The binder covers a mostly helical surface on a bacterial glutamyl-tRNA amidotransferase, made up of one helix, the loop that follows it and the start of the next helix. Charged side chains dominate this surface, with a tyrosine and a leucine among them. Every structure and outcome described here is computed, and no binding has been measured.

The target sequence is: MGLYKDIGAAWKEAMKSRDPKKDVLSSIRTEVKNKVINTRTDGPTAGGGGEIDAGDDVVLDVLKKMAKQRKESIAEYGKGGRQDLVDKESFELSVIEGFLPEGLDAAALAALVKEAVAESGAAGPKDMGKAMKAAMAKVAGRADGKDVQAAVKAALG

The starting binder, 90 residues long, is: SNNMSRGERERVGREVKRDIKRLSKKLKEIQRRIRSGDFDPRETKRELNRIRKEIFVLIKRFPPTPEFDELLAQLLRLRFNVKELLEEAQ

The predicted pose of the binder on its target:
């Protein structure tokens, strides 16, 4: 069951129950649709009248961008003494983060990457590609690619 | 500035919304050029920094009152997008 379908199901339930998260879920769905449409070169569904299909990688990218933007707004509103806007953005952030995998702290990331590198059989810098493939699979989106790359480099020596 | 007439508030709101739309369109165009590789990094960074300055000016066009909170949110979103594109242009 795909992440985009999970968000759609949550949106329908929030609409039925008049849950205030419905507006955040609607925004997520809009941003995913916009990303799919804007990255499409020339699809076989030109003019398409049906539901879009968005892979988990696209949805995760959208969610991560939205979360990062909300965190920056929270900081800005906090500097301005606008706690009401901080609270509003924090609520939206919590809804977005509910669909993201739990993030890894630096120690947990290093441990996971070290394990993945060992399992892959990668032995040194010449095996960077093999090590990265294994590490990205094991991390499964719970860390930024740059952080994974740094941890892989450290694990390979 | 707190004593702006209703007509003045509506005019400022309309003008800021128009500028937000214009800047959003410029950022989408810049993004396409960066991602296609058809761009000069120094020129692109200068263009993005000009947009950042325009956003700062627009934020100052209205008081920090609840009626303008949605415009502020939109401008902060544009500012975030400029920051992201500056990183991509490097």
């Amino acid at each position: 069951m795909g992440l985009y379908k999970d968000i759609g199901a949550a949106w329908k339930e929030a609409m039925k129950s008049r849950d205030p998260k419905k507006d955040v879920l609607s925004s997520i769905r809009t941003e995913v649709k916009n990303k799919v449409i804007n990255t499409r070169t020339d699809g076989p569904t030109a003019g398409g009248g049906g539901e879009i299909d968005a892979g988990d990688d696209v949805v995760l990218d959208v969610l991560k961008k939205m979360a990062k933007q909300r965190k920056e707004s929270i900081a800005e509103y906090g500097k301005g003494g606008r706690q009401d806007l901080v609270d509003k953005e924090s609520f939206e952030l919590s809804v977005i983060e509910g669909f993201l995998p739990e993030g890894l702290d630096a120690a947990a990331l290093a441990a996971l990457v070290k394990e993945a590198v060992a399992e892959s059989g990668a032995a040194g810098p010449k095996d960077m590609g093999k090590a990265m493939k294994a590490a990205m699979a094991k991390v499964a989106g719970r860390a930024d690619g740059k952080d994974v790359q740094a941890a892989v480099k450290a694990a390979l020596g | 500035s707190n004593n702006m007439s209703r007509g003045e508030r509506e005019r400022v709101g309309r003008e800021v919304k128009r500028d937000i739309k214009r800047l959003s369109k410029k950022l989408k165009e810049i993004q396409r050029r960066i991602r296609s590789g058809d761009f000069d990094p120094r020129e692109t960074k200068r263009e993005l920094n000009r947009i950042r300055k325009e956003i700062f000016v627009l934020i100052k066009r209205f008081p920090p009152t609840p009626e303008f909170d949605e415009l502020l949110a939109q401008l902060l979103r544009l500012r975030f997008n400029v920051k992201e594109l500056l990183e991509e242009a490097q």

At the outset, the binder meets the target through its third helix. Binder Phe80 lies across target Lys65, Lys68, Gln69 and Glu72, while binder Leu72 and Leu76 rest against target Tyr77. Salt bridges join binder Asp69 to target Arg82, binder Arg79 to target Glu76, binder Lys83 to target Glu72, and binder Glu84 to target Lys68. Each mutant is made from the best design so far, called the current lead, and is compared with it.

The first mutant changes Arg61 to Leu in the binder's second helix, and it scores above the starting design. Neither side chain makes a lasting contact with the target, but the pose shifts. Binder Phe56 now lies against target Lys79 and Gly80, and binder Arg52 against target Glu76, which loses its contacts with binder Leu76 and Arg79. The benefit seems indirect: replacing a charge with a helix-friendly hydrophobic residue may favor a pose that uses the second helix. This mutant becomes the current lead.

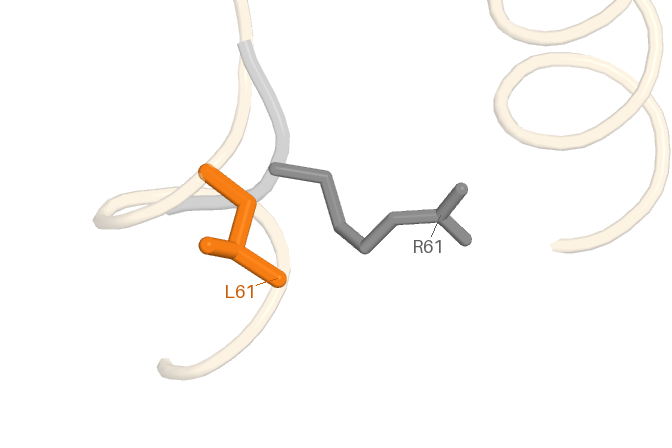
Arg61 to Leu, with the old binder laid onto the new pose and no target residue near enough to draw; close-ups show the old side chain in gray, the new one in orange and target residues in blue. Throughout, dashed lines are the polar contacts of just the one model drawn; a bond that most other predictions lack is treated as absent in the text.

Changing Lys83 to Glu, in the third helix, gives a mutant that scores far below the current lead. The lysine forms a salt bridge with target Glu72, whereas the glutamate finds no steady partner. The second-helix contacts just gained also disappear, and binder Leu76 and Arg79 return to target Glu76. Placing an acid opposite an acid probably turns attraction into repulsion and unsettles the pose, so Lys83 stays.

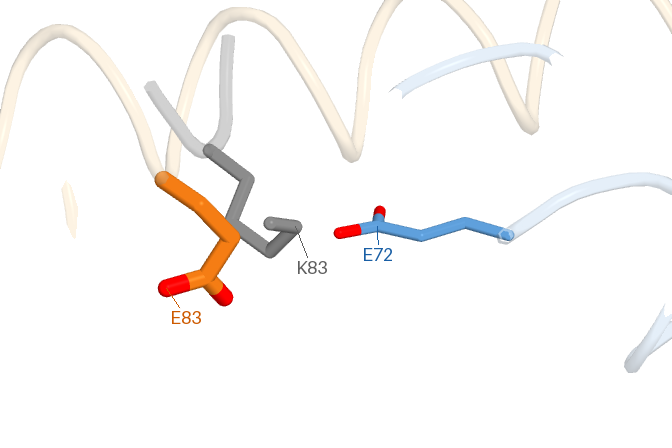
Lys83 to Glu, shown with target Glu72.

The next mutant combines Phe62 to Ala, in the loop after the second helix, with Arg79 to Gln, in the third helix. It scores above the current lead. Binder residue 62 hydrogen bonds to target Arg82 through its backbone both before and after, so that bond does not need the aromatic ring. Binder residue 79 has no steady contact in either form, and binder Arg52 leaves target Glu76. The contacts do not explain the gain, and neither substitution can be credited alone. Both are carried forward in the new current lead.

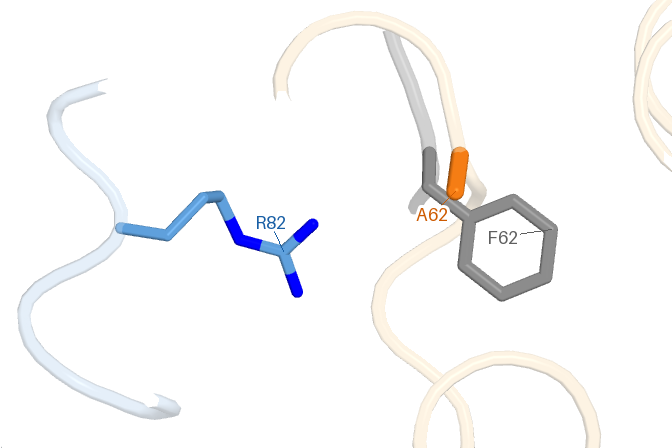
Phe62 to Ala, shown with target Arg82.

With Ile59 to Asn in the second helix and Pro64 to Tyr in the loop, the score falls far below that of the current lead. Binder Ile59 nestles against target Glu76, Tyr77 and Arg82, and its backbone hydrogen bonds to Arg82. Asparagine keeps only the Tyr77 contact. Binder Tyr64 leans on target Arg82, which the proline only grazes, but binder Ala62 loses its bond to that arginine, and binder Phe56 and Lys60 leave target Gly80. Lost hydrophobic packing and an altered loop are both plausible causes, and the pair is discarded.

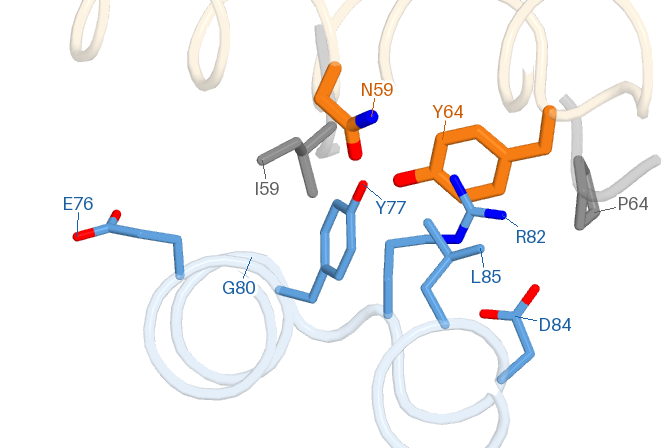
Ile59 to Asn and Pro64 to Tyr, shown with target Glu76, Tyr77, Gly80, Arg82, Asp84 and Leu85.

Phe80 to Ile, in the third helix, scores far below the current lead. The phenylalanine ring spans target Lys65, Lys68, Gln69 and Glu72, while isoleucine reaches only Glu72. Although those residues have polar tips, their carbon-rich stems can form a bed for a flat ring. A shorter, branched side chain apparently cannot cover that bed, however hydrophobic it is.

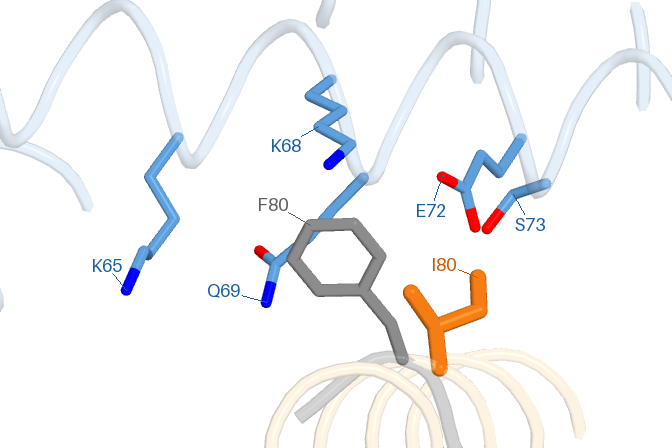
Phe80 to Ile, shown with target Lys65, Lys68, Gln69, Glu72 and Ser73.

Shortening Glu84 to Asp, a turn further along the same helix, leaves the score about level with the current lead. Aspartate preserves the salt bridge to target Lys68, presumably because the flexible lysine can reach either acid. Binder Phe80 slides from target Lys65 and Lys68 toward Ser73, binder Asn81 hydrogen bonds to target Lys65, and binder Arg77 pairs with target Glu89. These adjustments bring no net advantage, and Glu84 is retained.

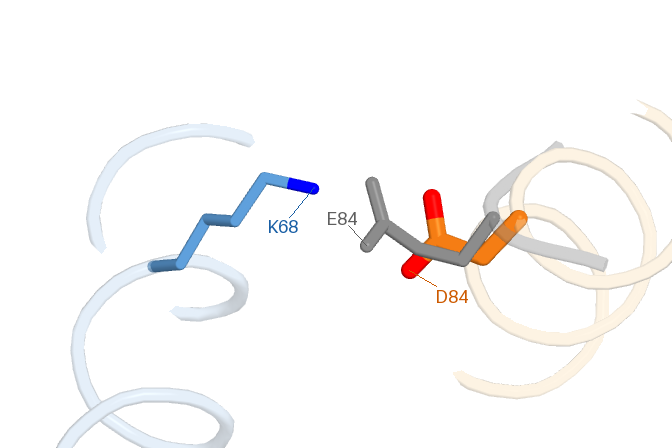
Glu84 to Asp, shown with target Lys68.

A mutant carrying only Ile59 to Gln scores far below the current lead. The glutamine still touches target Tyr77, keeps the backbone bond to target Arg82 and adds a hydrogen bond to the backbone of target Glu76. However, it gives up the isoleucine's packing against Glu76 and Arg82, while binder Lys60 and Ala62 lose their contacts with target Gly80 and Arg82, respectively. This site appears to favor a compact nonpolar side chain, and an added hydrogen bond does not make up for its loss.

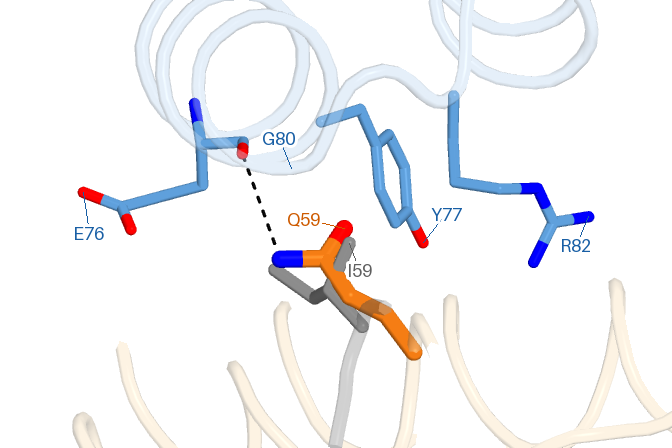
Ile59 to Gln, shown with target Glu76, Tyr77, Gly80 and Arg82.

Replacing Phe80 with Arg puts the design far below the current lead. The arginine lies against target Glu72, forms a salt bridge with it and hydrogen bonds to target Ser73, but abandons target Lys65, Lys68 and Gln69. Meanwhile, binder Lys83 loses its own bridge to Glu72, and binder Leu76 leaves Ser73. The new salt bridge thus seems merely to displace an existing one, at the cost of the ring's broad coverage.

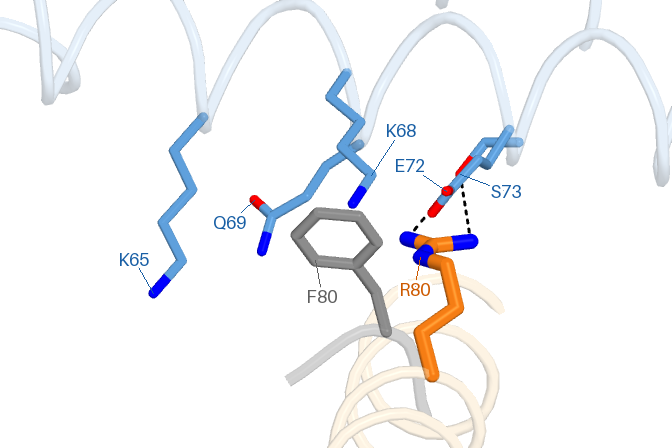
Phe80 to Arg, shown with target Lys65, Lys68, Gln69, Glu72 and Ser73.

Phe80 to Leu scores below the current lead, though by less than the isoleucine and arginine mutants. Leucine holds on to target Gln69 and Glu72 but misses both lysines. The salt bridge from binder Glu84 and the backbone bond from binder Ala62 are lost, while binder Arg77 and Asn81 pick up new contacts. The milder penalty fits the idea that leucine covers part of the surface under the ring. Phe80 remains in place.

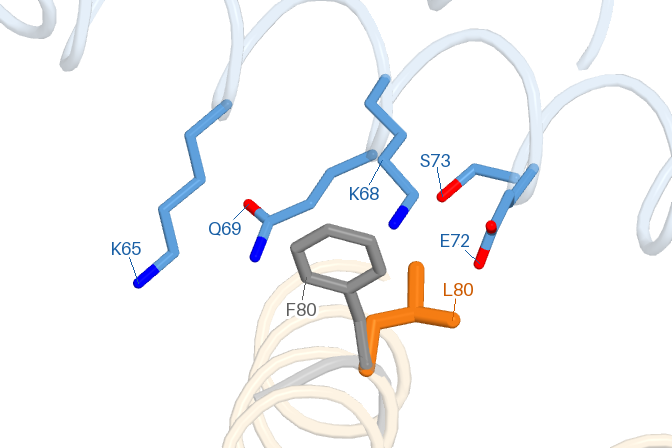
Phe80 to Leu, shown with target Lys65, Lys68, Gln69, Glu72 and Ser73.

Lys60 to Leu in the second helix, together with Asn81 to Leu in the third, scores far below the current lead. In that lead, binder Lys60 rests on target Gly80 and binder Asn81 just brushes target Lys65. The mutant cannot be placed on the target with confidence, so its contacts cannot be read. Leucines may be ill suited to these polar surroundings, but the blame cannot be assigned to either one.

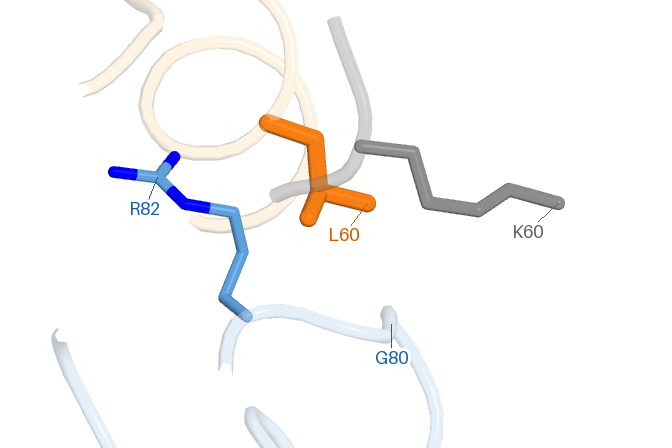
Lys60 to Leu, shown with target Gly80 and Arg82.

Pairing Pro64 to Tyr with Arg77 to Gln yields a score far below that of the current lead. Binder Pro64 lightly touches target Arg82 and Asp84, and binder Arg77 sits near the like charge of target Arg70. Removing that repulsion might be expected to help, yet no reliable pose emerges. Both mutants containing Tyr64 fare poorly, which suggests that the rigid proline helps shape the loop, although each has a second substitution that could be responsible.

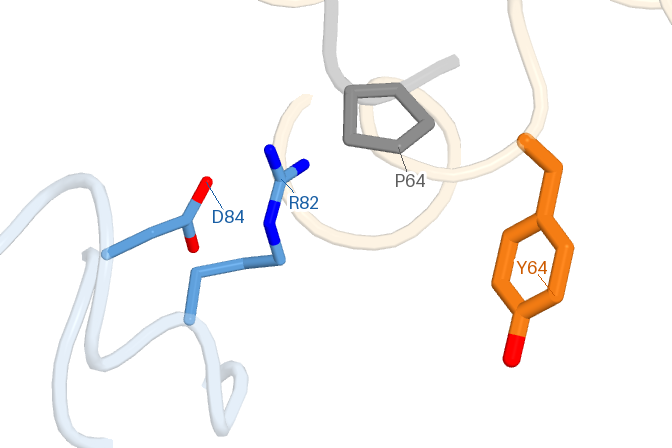
Pro64 to Tyr, with the mutant laid onto the earlier design's pose, shown with target Arg82 and Asp84.

The combination of Ala62 to Arg and Glu84 to Arg scores far below the current lead. Binder Arg62 forms a salt bridge with target Asp84 and a hydrogen bond to the backbone of target Gly81, but it presses against the positive target Arg82 and lacks the alanine's backbone bond to it. Binder Arg84 faces target Lys68 with a like charge where there was a salt bridge. Binder Leu61 gains a backbone bond to target Arg82, while binder Ile59 no longer packs against that residue. Repulsion at either substituted site could outweigh the new bonds.

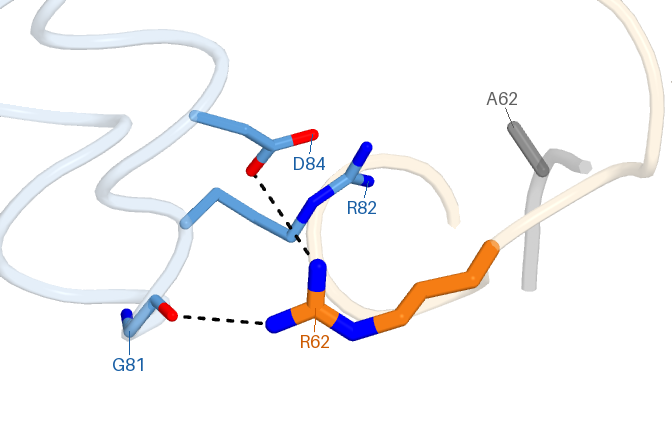
Ala62 to Arg, with the old binder laid onto the new pose, shown with target Gly81, Arg82 and Asp84.

Enlarging Leu72 to Phe, in the third helix, drops the score far below that of the current lead. The leucine makes only glancing contact with target Tyr77, Arg82 and Leu85, and with phenylalanine the model finds no dependable placement for the binder. The ring may crowd the interface or disturb the binder's own packing. Light contact need not mean that there is room for a larger residue.

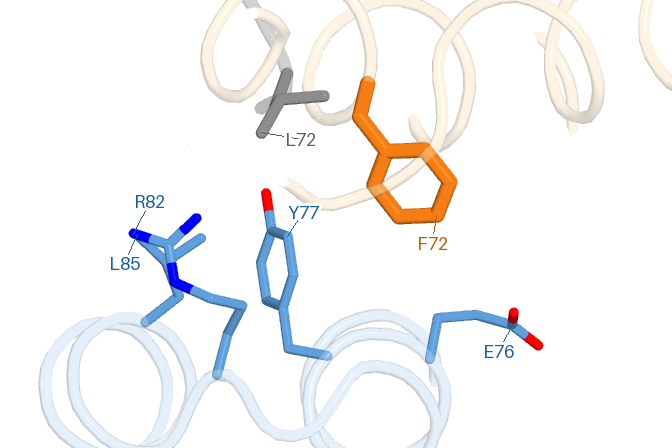
Leu72 to Phe, shown with target Glu76, Tyr77, Arg82 and Leu85.

When Ile59 to Gln is joined by Ala62 to Glu, the mutant scores far below the current lead. Binder Gln59 again touches target Tyr77 and bonds to the backbone of target Glu76. Binder Glu62 makes no steady contact, even with the oppositely charged target Arg82 nearby, and both backbone bonds to that arginine are gone. Since Gln59 alone carries a large penalty, this shows only that Glu62 does not rescue it.

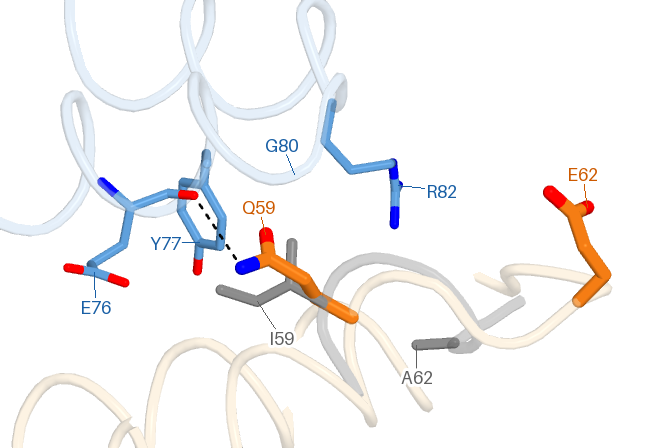
Ile59 to Gln and Ala62 to Glu, shown with target Glu76, Tyr77, Gly80 and Arg82.

Phe80 to Tyr scores roughly the same as the current lead. Tyrosine covers target Lys65, Lys68, Gln69 and Glu72 just as phenylalanine does, supporting the inference that the aromatic ring is what matters here. Binder Glu84 loses its bridge to target Lys68, while binder Arg77 pairs with target Glu89 and binder Asn81 bonds to target Lys65. With no net gain, the current lead is unchanged.

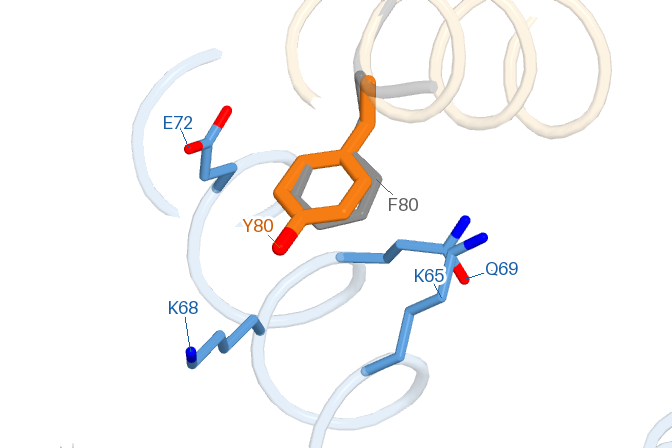
Phe80 to Tyr, shown with target Lys65, Lys68, Gln69 and Glu72.

Leu76 to Lys with Glu84 to Asp, both in the third helix, scores far below the current lead. Binder Leu76 sits against target Ser73 and Tyr77, and binder Glu84 pairs with target Lys68, but the mutant's pose is too uncertain to interpret. Because Asp84 alone is tolerated, Lys76 is the likelier cause. Burying a charged amine in place of a leucine would be costly.

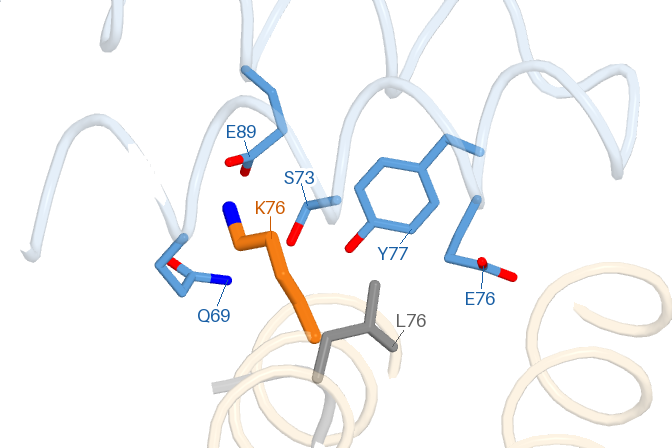
Leu76 to Lys, with the mutant laid onto the earlier design's pose, shown with target Gln69, Ser73, Glu76, Tyr77 and Glu89.

The best design overall carries Arg61 to Leu, Phe62 to Ala and Arg79 to Gln. It scores far above the starting binder, and its interface is predicted with confidence, although none of the three new side chains makes a steady contact with the target.

Its sequence is: SNNMSRGERERVGREVKRDIKRLSKKLKEIQRRIRSGDFDPRETKRELNRIRKEIFVLIKLAPPTPEFDELLAQLLRLQFNVKELLEEAQ

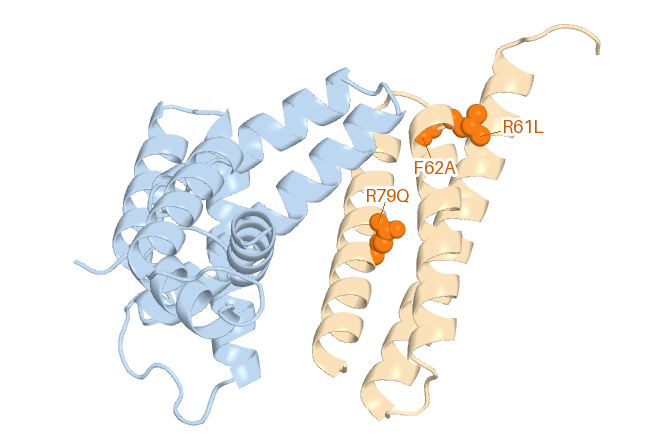
The whole final complex, with the target in pale blue, the binder in pale orange and the side chains that differ from the start as orange spheres.

The predictions favor a binder that engages this target with both its second and third helices. Binder position 80 needs an aromatic ring, Phe or Tyr, across target Lys65, Lys68, Gln69 and Glu72. Compact hydrophobic residues suit the area around target Tyr77, with Ile at binder position 59 and Leu at 72 and probably 76. Binder Phe56 and Lys60 cover target Gly80, and the backbone at binder positions 59 and 62 holds target Arg82. Leu61 is favored, as are Ala62 and Gln79 taken together.

Around this core, the predictions favor complementary charges: Lys at binder position 83 for target Glu72, and either acid at 84 for target Lys68. Binder Asp69, which is never varied, pairs with target Arg82 and Lys88. They disfavor a nonaromatic residue at binder position 80, a polar one at 59, a bulkier one at 72 and an acid at 83. On weaker evidence, they also disfavor a charge at binder position 76, arginines at 62 and 84, and tyrosine in place of Pro64. In these models, a new hydrogen bond or salt bridge does not pay for the loss of well-fitted packing.